The target was the DUF4180 domain-containing protein from Chlorobiaceae.

Target sequence: MGIQYTLKIDGDILFVTASGSDESPSDVEEYTSALLKICLENGVRRALCDETAVTTSLNTLDTYEIGMFLSKTIPTWLKIAIVFDPDTSFDLRFFESLVVNRGQQIKIFADTGSAMTWLLD

Starting binder sequence: SKPLTEDSFVIITPLFRYAVEVIRGDPNVDKSLAEELARVVAEMAIGKIDADEAEKKLSRIVEKFSRESKNPETVKAMGKAKEKILEAFRNN

This is the structural model for those sequences.
Amino acid sequence: MGIQYTLKIDGDILFVTASGSDESPSDVEEYTSALLKICLENGVRRALCDETAVTTSLNTLDTYEIGMFLSKTIPTWLKIAIVFDPDTSFDLRFFESLVVNRGQQIKIFADTGSAMTWLLD
Amino acid sequence: SKPLTEDSFVIITPLFRYAVEVIRGDPNVDKSLAEELARVVAEMAIGKIDADEAEKKLSRIVEKFSRESKNPETVKAMGKAKEKILEAFRNN
């Protein structure tokens, strides 16, 4: 229900492959909280989240709520690269503006290669 | 147009949040108006519209709220929120 995921830890990086659907902000909030807990429990400071198989019915107001939640919840030392379908670019640009303006190391990419390059920098 | 700076976000965010809660809490107002407002704020945030476009779009939203709401105090407050959002945006 909501988002399903599989995980792999390799070195200091958590690799996430997510699927399913975002039907409300709480689906994303639960997923994010679960990933944060795993990072903390395993001492992992970087995550690559492949969300290309996640479908979304979230609107712009939902995107705002999610951005505010992440900015309050994700510690600034945790570096997160998210790979997502570029066809939703308007809400993704808005999301990035919300988190970047609050000091978060969270960034959206259209492909895994660009995401890994940024994550390893 | 220039994306919103951190200083502008700090001013606009609480005004936007207040306006959303007012729209959602008014039983006579179409809830889709909150999404319309969110879209305008998102367009401002990413630099997609300028201040004149933002004023037109925000004015339409406040006018629709004014026609639907039966609460004159929140109608007045929505107008003031719009003016403060626009002031912050023009100073962005």
């Amino acid at each position: 229900m909501g988002i399903q995921y599989t995980l792999k830890i390799d070195g200091d990086i958590l690799f996430v492959t997510a699927s399913g659907s975002d039907e409300s902000p709480s689906d994303v909030e639960e997923y994010t909280s679960a990933l944060l807990k795993i990072c903390l429990e395993n001492g992992v400071r970087r995550a690559l989240c492949d969300e290309t198989a996640v479908t979304t019915s979230l609107n712009t107001l939902d995107t705002y709520e999610i951005g505010m939640f992440l900015s309050k919840t994700i510690p600034t030392w945790l570096k997160i690269a998210i790979v997502f379908d570029p066809d939703t670019s308007f809400d993704l640009r808005f999301f990035e503006s919300l988190v970047v303006n609050r000091g978060q190391q969270i960034k959206i990419f259209a492909d895994t290669g660009s995401a890994m390059t940024w994550l390893l920098d | 147009s220039k994306p919103l700076t951190e200083d502008s976000f700090v001013i606009i965010t609480p005004l936007f949040r207040y306006a959303v809660e007012v729209i959602r809490g008014d039983p006579n107002v179409d809830k889709s108006l909150a999404e319309e407002l969110a879209r305008v704020v998102a367009e401002m945030a990413i630099g997609k519209i300028d201040a004149d476009e933002a004023e037109k779009k925000l004015s339409r939203i406040v006018e629709k709220f004014s026609r639907e709401s039966k609460n004159p105090e929140t109608v007045k407050a929505m107008g003031k929120a719009k003016e403060k959002i626009l002031e912050a945006f023009r100073n962005n």

All structures and effects on binding were computed, not measured, and reflect how a structure prediction model judged each interface.

The first variant, F9W+A42P, ranked far lower than the starting baseline. Binder Phe9, on helix 1, had rested against target Ser97, Leu98 and Asn101, and binder Ala42, on helix 2, against target Phe90 and Phe94. The variant could not be placed reliably. Tryptophan may have been too bulky, or proline may have distorted the helix.

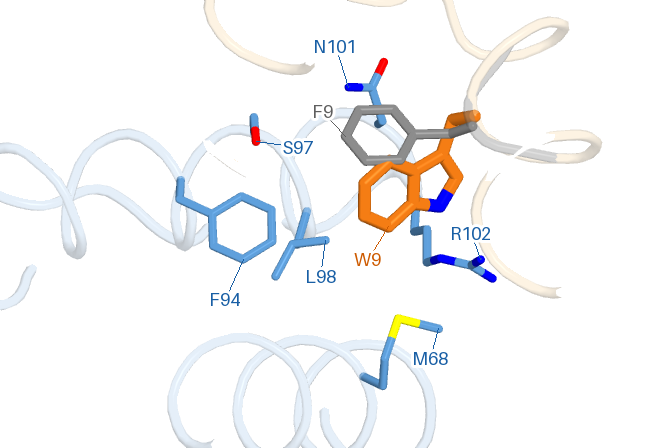
F9W overlaid on the earlier pose near target Ser97, Leu98 and Asn101, with the old side chain gray, the new one orange and target residues blue. Each close-up shows one of several predicted models, with close polar atoms joined by dashes; the discussion ignores those that don't recur across predictions.

L4T+R39F gave a large predicted loss. The binder's loop residue Leu4 had only grazed target Asn101, while its Arg39 on helix 2 lay against target Thr60. No convincing binding mode remained, which those modest contacts did little to explain.

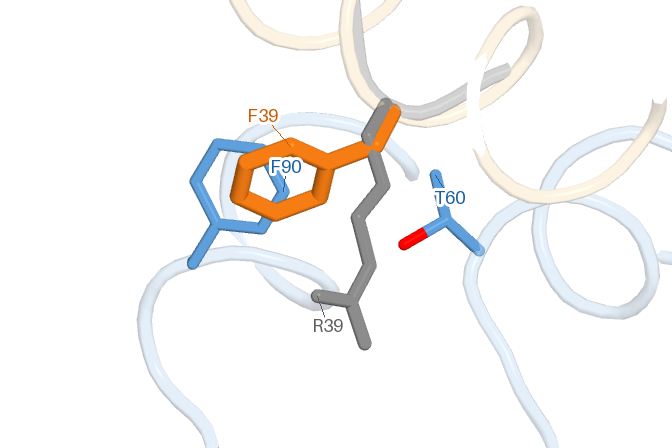
R39F overlaid on the earlier pose, beside target Thr60 and Phe90.

A38V+A51V was predicted to be strongly deleterious. Binder Ala38 had sat against target Thr60 and Leu61, whereas Ala51, on the binder's third helix, had no consistent partner. The variant's placement was uncertain. A branched valine might have crowded position 38, though an effect of either mutation on the binder's fold was also possible.

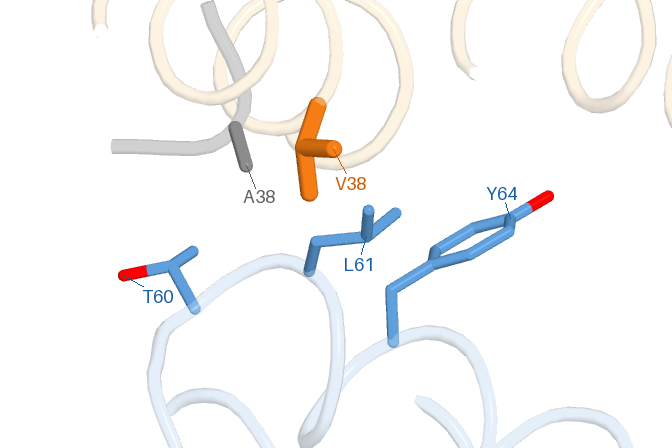
A38V with target Thr60, Leu61 and Tyr64.

With R17Q+E43P+K48E, the modelled interface improved, and this became the baseline. Binder Arg17 had scarcely reached target Tyr64, but glutamine hydrogen-bonded to it. The binder's Glu43 and Lys48 had both leaned on target Phe90. Now Pro43 made no lasting contact, and Glu48, in the loop after helix 2, formed a salt bridge with target Arg93. The new polar pairings plausibly outweighed the contacts lost, including those of binder Glu6, Thr13 and Arg39, although no single mutation could be credited.

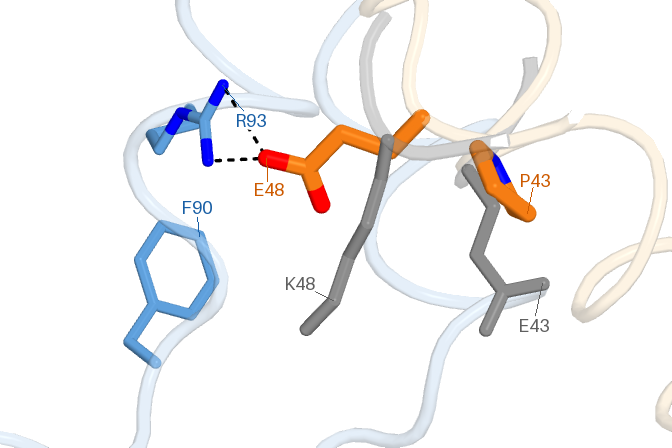
K48E and E43P with target Phe90 and Arg93.

Predicted affinity fell sharply with E6K+Q17M+A42L. Binder position 6 still only brushed target Asn101. Methionine at 17 exchanged the hydrogen bond to target Tyr64 for packing against Met68, and binder Thr13 picked up contacts with both. Leucine at 42 reached beyond target Phe94 to Thr60 and Asp91. Pressing a hydrocarbon against that carboxylate may have been costly despite the extra packing.

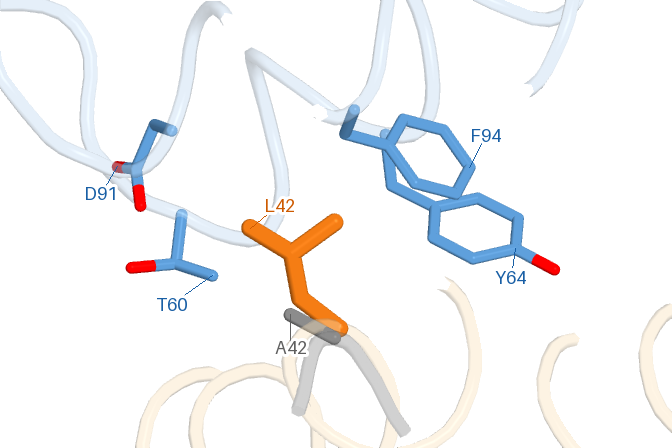
A42L among target Thr60, Tyr64, Asp91 and Phe94.

E6K+F16N+E35A ranked far below the baseline. Binder Glu6 had been peripheral, but the binder's Phe16 had covered target Leu61 and Tyr64, and its Glu35 had hydrogen-bonded to target Asn59, Thr60 and the backbone of Thr60 and Leu61. Removing hydrophobic and polar contacts together may explain why no dependable complex emerged.

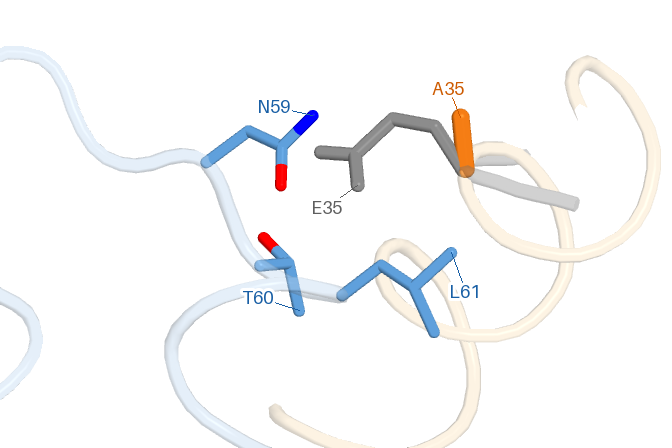
E35A overlaid on the earlier pose, with target Asn59, Thr60 and Leu61.

The modelled interface deteriorated markedly with Q17R+R39S. Restoring arginine at binder position 17 removed the hydrogen bond to target Tyr64 and put a positive charge near target Lys72. Serine at 39, like the arginine before it, hardly met target Thr60. Charge repulsion may have contributed in this setting, as may serine's weaker preference for a helix.

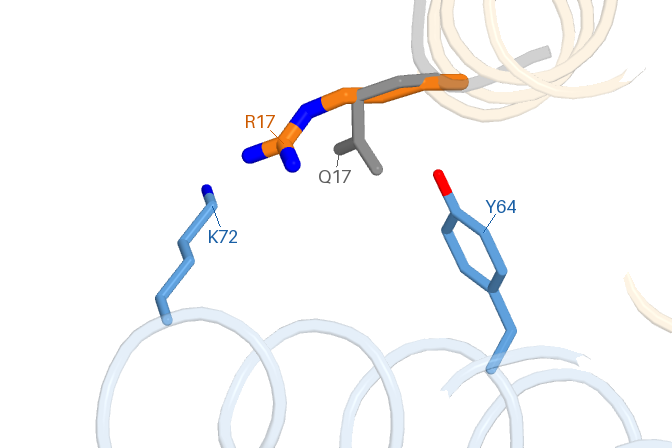
Q17R with target Tyr64 and Lys72.

V10I+I46F brought a large predicted loss. Binder Val10 had made no stable contact, and binder Ile46, late in helix 2, had lain against target Arg93. Both mutations added bulk, but without a trustworthy docked structure neither could be singled out.

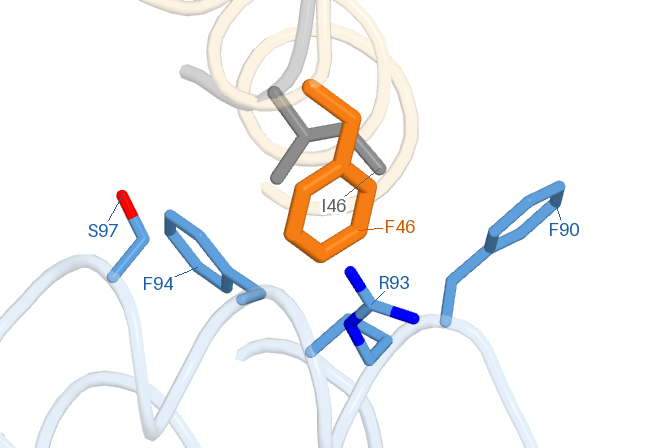
I46F with target Phe90, Arg93, Phe94 and Ser97.

E6Y+E35D was predicted to be neutral and was not kept. Tyrosine at binder position 6 merely skimmed target Asn101 and Arg102. The shorter aspartate at 35 lost the hydrogen bonds to the side chains of target Asn59 and Thr60 but kept those to the backbone of Thr60 and Leu61, suggesting that the side-chain bonds were dispensable.

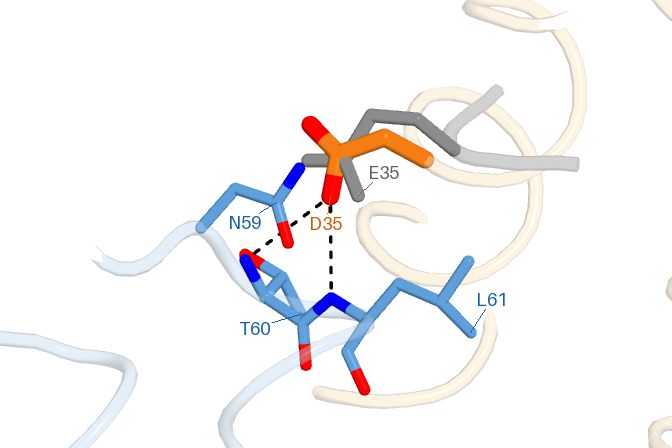
E35D with target Asn59, Thr60 and Leu61.

Predicted affinity rose with P14D+F16L, and both mutations entered the baseline. Binder Pro14 had lacked a regular partner, whereas aspartate formed a salt bridge with target Arg102. Leucine at 16 retained target Tyr64 but let go of Leu61. Binder Thr13 now packed against target Leu98 and hydrogen-bonded with Tyr64 and Arg102, while binder Gln17 and Glu35 each gave up a hydrogen bond. Besides adding a charge pair, replacing proline may have let helix 1 settle more favorably.

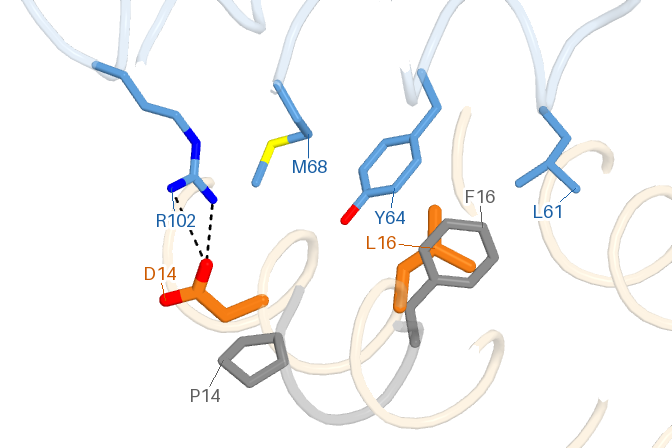
F16L and P14D with target Leu61, Tyr64, Met68 and Arg102.

L16V+R24S ranked much lower than this baseline. Valine at binder position 16 still met target Tyr64, but serine could not replace the salt bridge from binder Arg24 to target Glu65. Binder Ile46 also lost touch with target Phe94. The missing charge pair was a likely cause, though both new residues are also poorer helix formers.

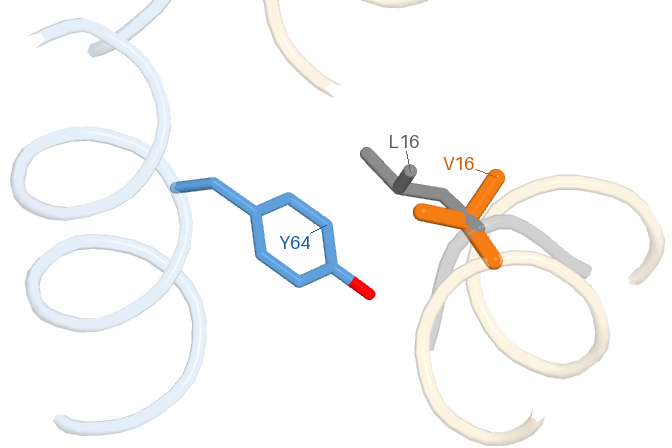
L16V beside target Tyr64.

For E6K+V10Q+A34I, the prediction was a steep loss. In the baseline, binder Glu6 had packed against target Asn101, and binder Val10 had engaged target Arg102 through packing and a backbone hydrogen bond. Their replacements made only glancing contacts. Isoleucine at 34 pressed more closely on target Leu61 than alanine had, but binder Thr13, Gln17 and Val20 each lost an interaction, suggesting that helix 1 had loosened along its length.

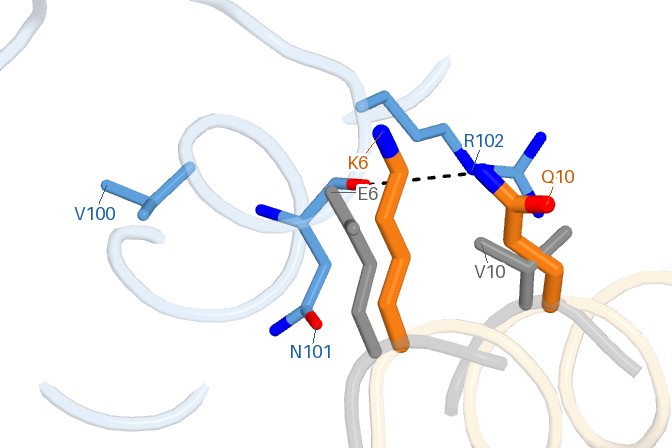
V10Q and E6K with target Val100, Asn101 and Arg102.

Q17D+A38S was predicted to be highly deleterious. Aspartate at binder position 17 still packed and hydrogen-bonded with target Tyr64, and serine at 38 kept alanine's contacts with target Thr60 and Leu61. The contacts did not explain the loss, although partly burying a charge or a hydroxyl could have carried a desolvation cost.

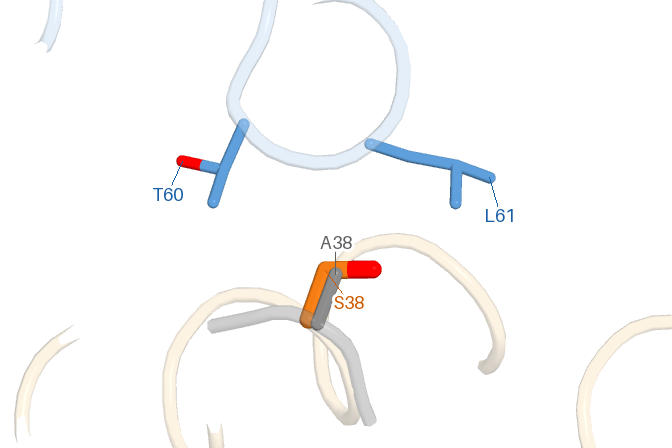
A38S with target Thr60 and Leu61.

F9L+Q17R+E48K left predicted affinity about level, so the baseline stood. Leucine at binder position 9 held target Ser97 and Leu98 but not Asn101, and arginine at 17 kept a backbone hydrogen bond with target Tyr64 while losing the packing. Lysine at 48 traded the salt bridge to target Arg93 for contact with Phe90. New packing by binder Thr13, Val41 and Ile46 may have compensated. Arginine at 17 was evidently tolerable in some contexts.

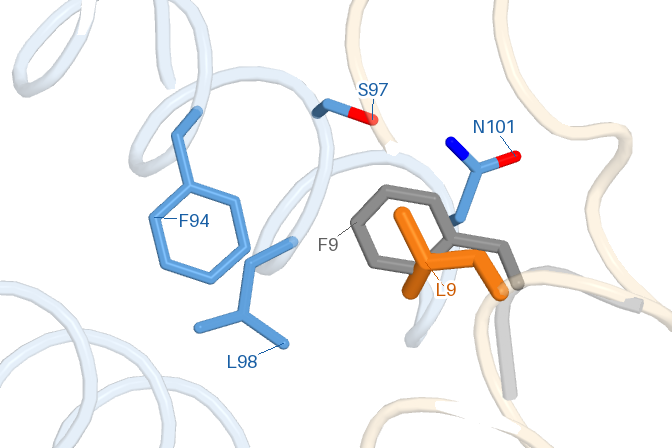
F9L with target Phe94, Ser97, Leu98 and Asn101.

E6R+E35K ranked about even with the baseline and was not carried forward. Arginine at binder position 6 added a hydrogen bond to the backbone of target Asn101. Lysine at 35 lost all of glutamate's hydrogen bonds but lay against target Asn59 and Leu61. Either those bonds mattered less than their geometry suggested, or gains elsewhere offset them, including a hydrogen bond from binder Gln17 to target Lys72.

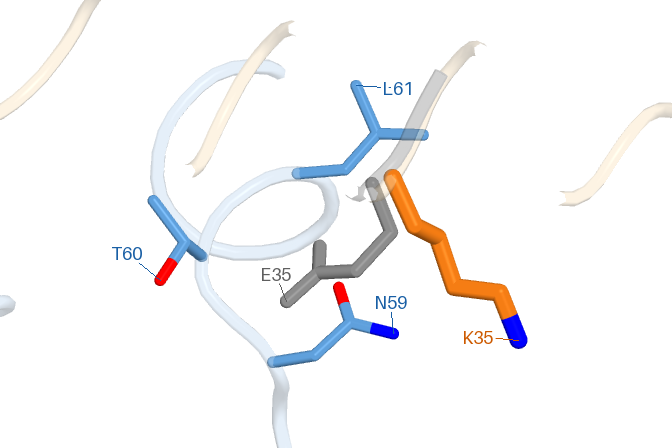
E35K with target Asn59, Thr60 and Leu61.

A42Q+I46F produced a predicted gain and became the baseline. Where binder Ala42 had touched only target Phe94, glutamine also reached Thr60 and hydrogen-bonded to Asp91. Its amide could satisfy that carboxylate as the earlier leucine could not. Phenylalanine at 46 kept target Arg93 and Phe94 and added Ser97, while binder Ala45 lost its contact with Phe94. I46F had fared badly alongside V10I on an earlier baseline, so its value probably depended on its company.

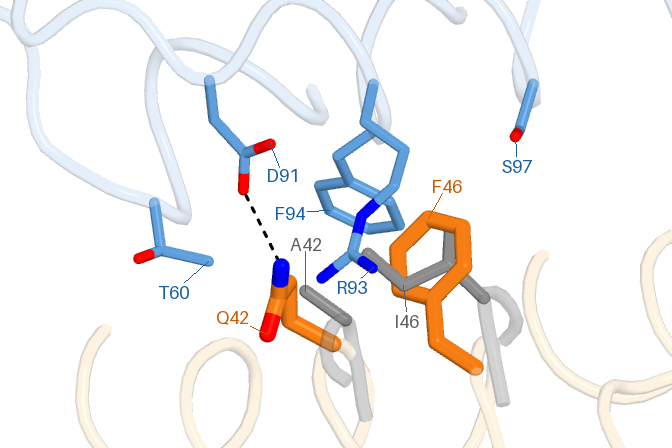
I46F and A42Q with target Thr60, Asp91, Arg93, Phe94 and Ser97.

This design, carrying P14D+F16L+R17Q+A42Q+E43P+I46F+K48E, was the best overall and ranked far higher than the start, with a confidently modelled interface.

Final binder sequence: SKPLTEDSFVIITDLLQYAVEVIRGDPNVDKSLAEELARVVQPMAFGEIDADEAEKKLSRIVEKFSRESKNPETVKAMGKAKEKILEAFRNN

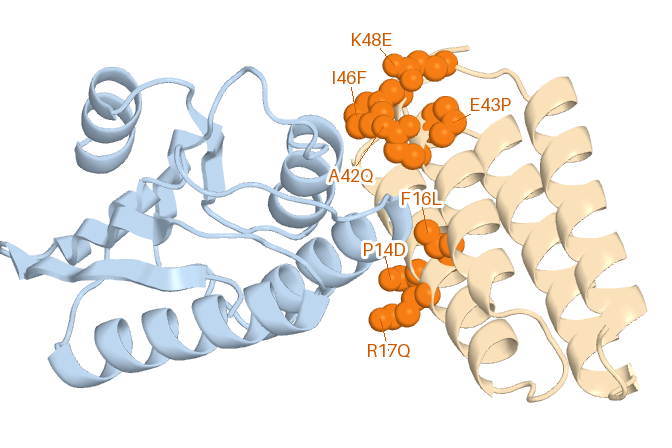
The final complex, with the target pale blue, the binder pale orange and side chains that differ from the start as orange spheres.

Overall, the predictions favored hydrophobic packing bordered by matched charges. On binder helix 1, that meant phenylalanine or possibly leucine at 9 against target Leu98, valine at 10 against target Arg102, leucine at 16 against target Tyr64, and valine at 20 against target Leu61. Binder Thr13 and Gln17 supplied neutral hydrogen-bonding groups around target Tyr64. On helix 2, the preferred set was a small alanine at 38 against target Thr60 and Leu61, an amide at 42 for target Asp91, and an aromatic ring at 46 beside target Arg93 and Phe94. Binder Asp14, Arg24 and Glu48 paired with target Arg102, Glu65 and Arg93, respectively, though the last pair appeared replaceable. Binder position 35 accepted either charge in the combinations tried.

The predictions disfavored variants with tryptophan at binder position 9, replacements for Val10, asparagine or valine at 16, valine or serine at 38, proline or leucine at 42, or loss of Arg24 or Arg39. Lysine at 6 appeared only in large losses, although arginine and tyrosine were tolerated there. Because every variant combined mutations, these preferences remained inferences about the individual positions.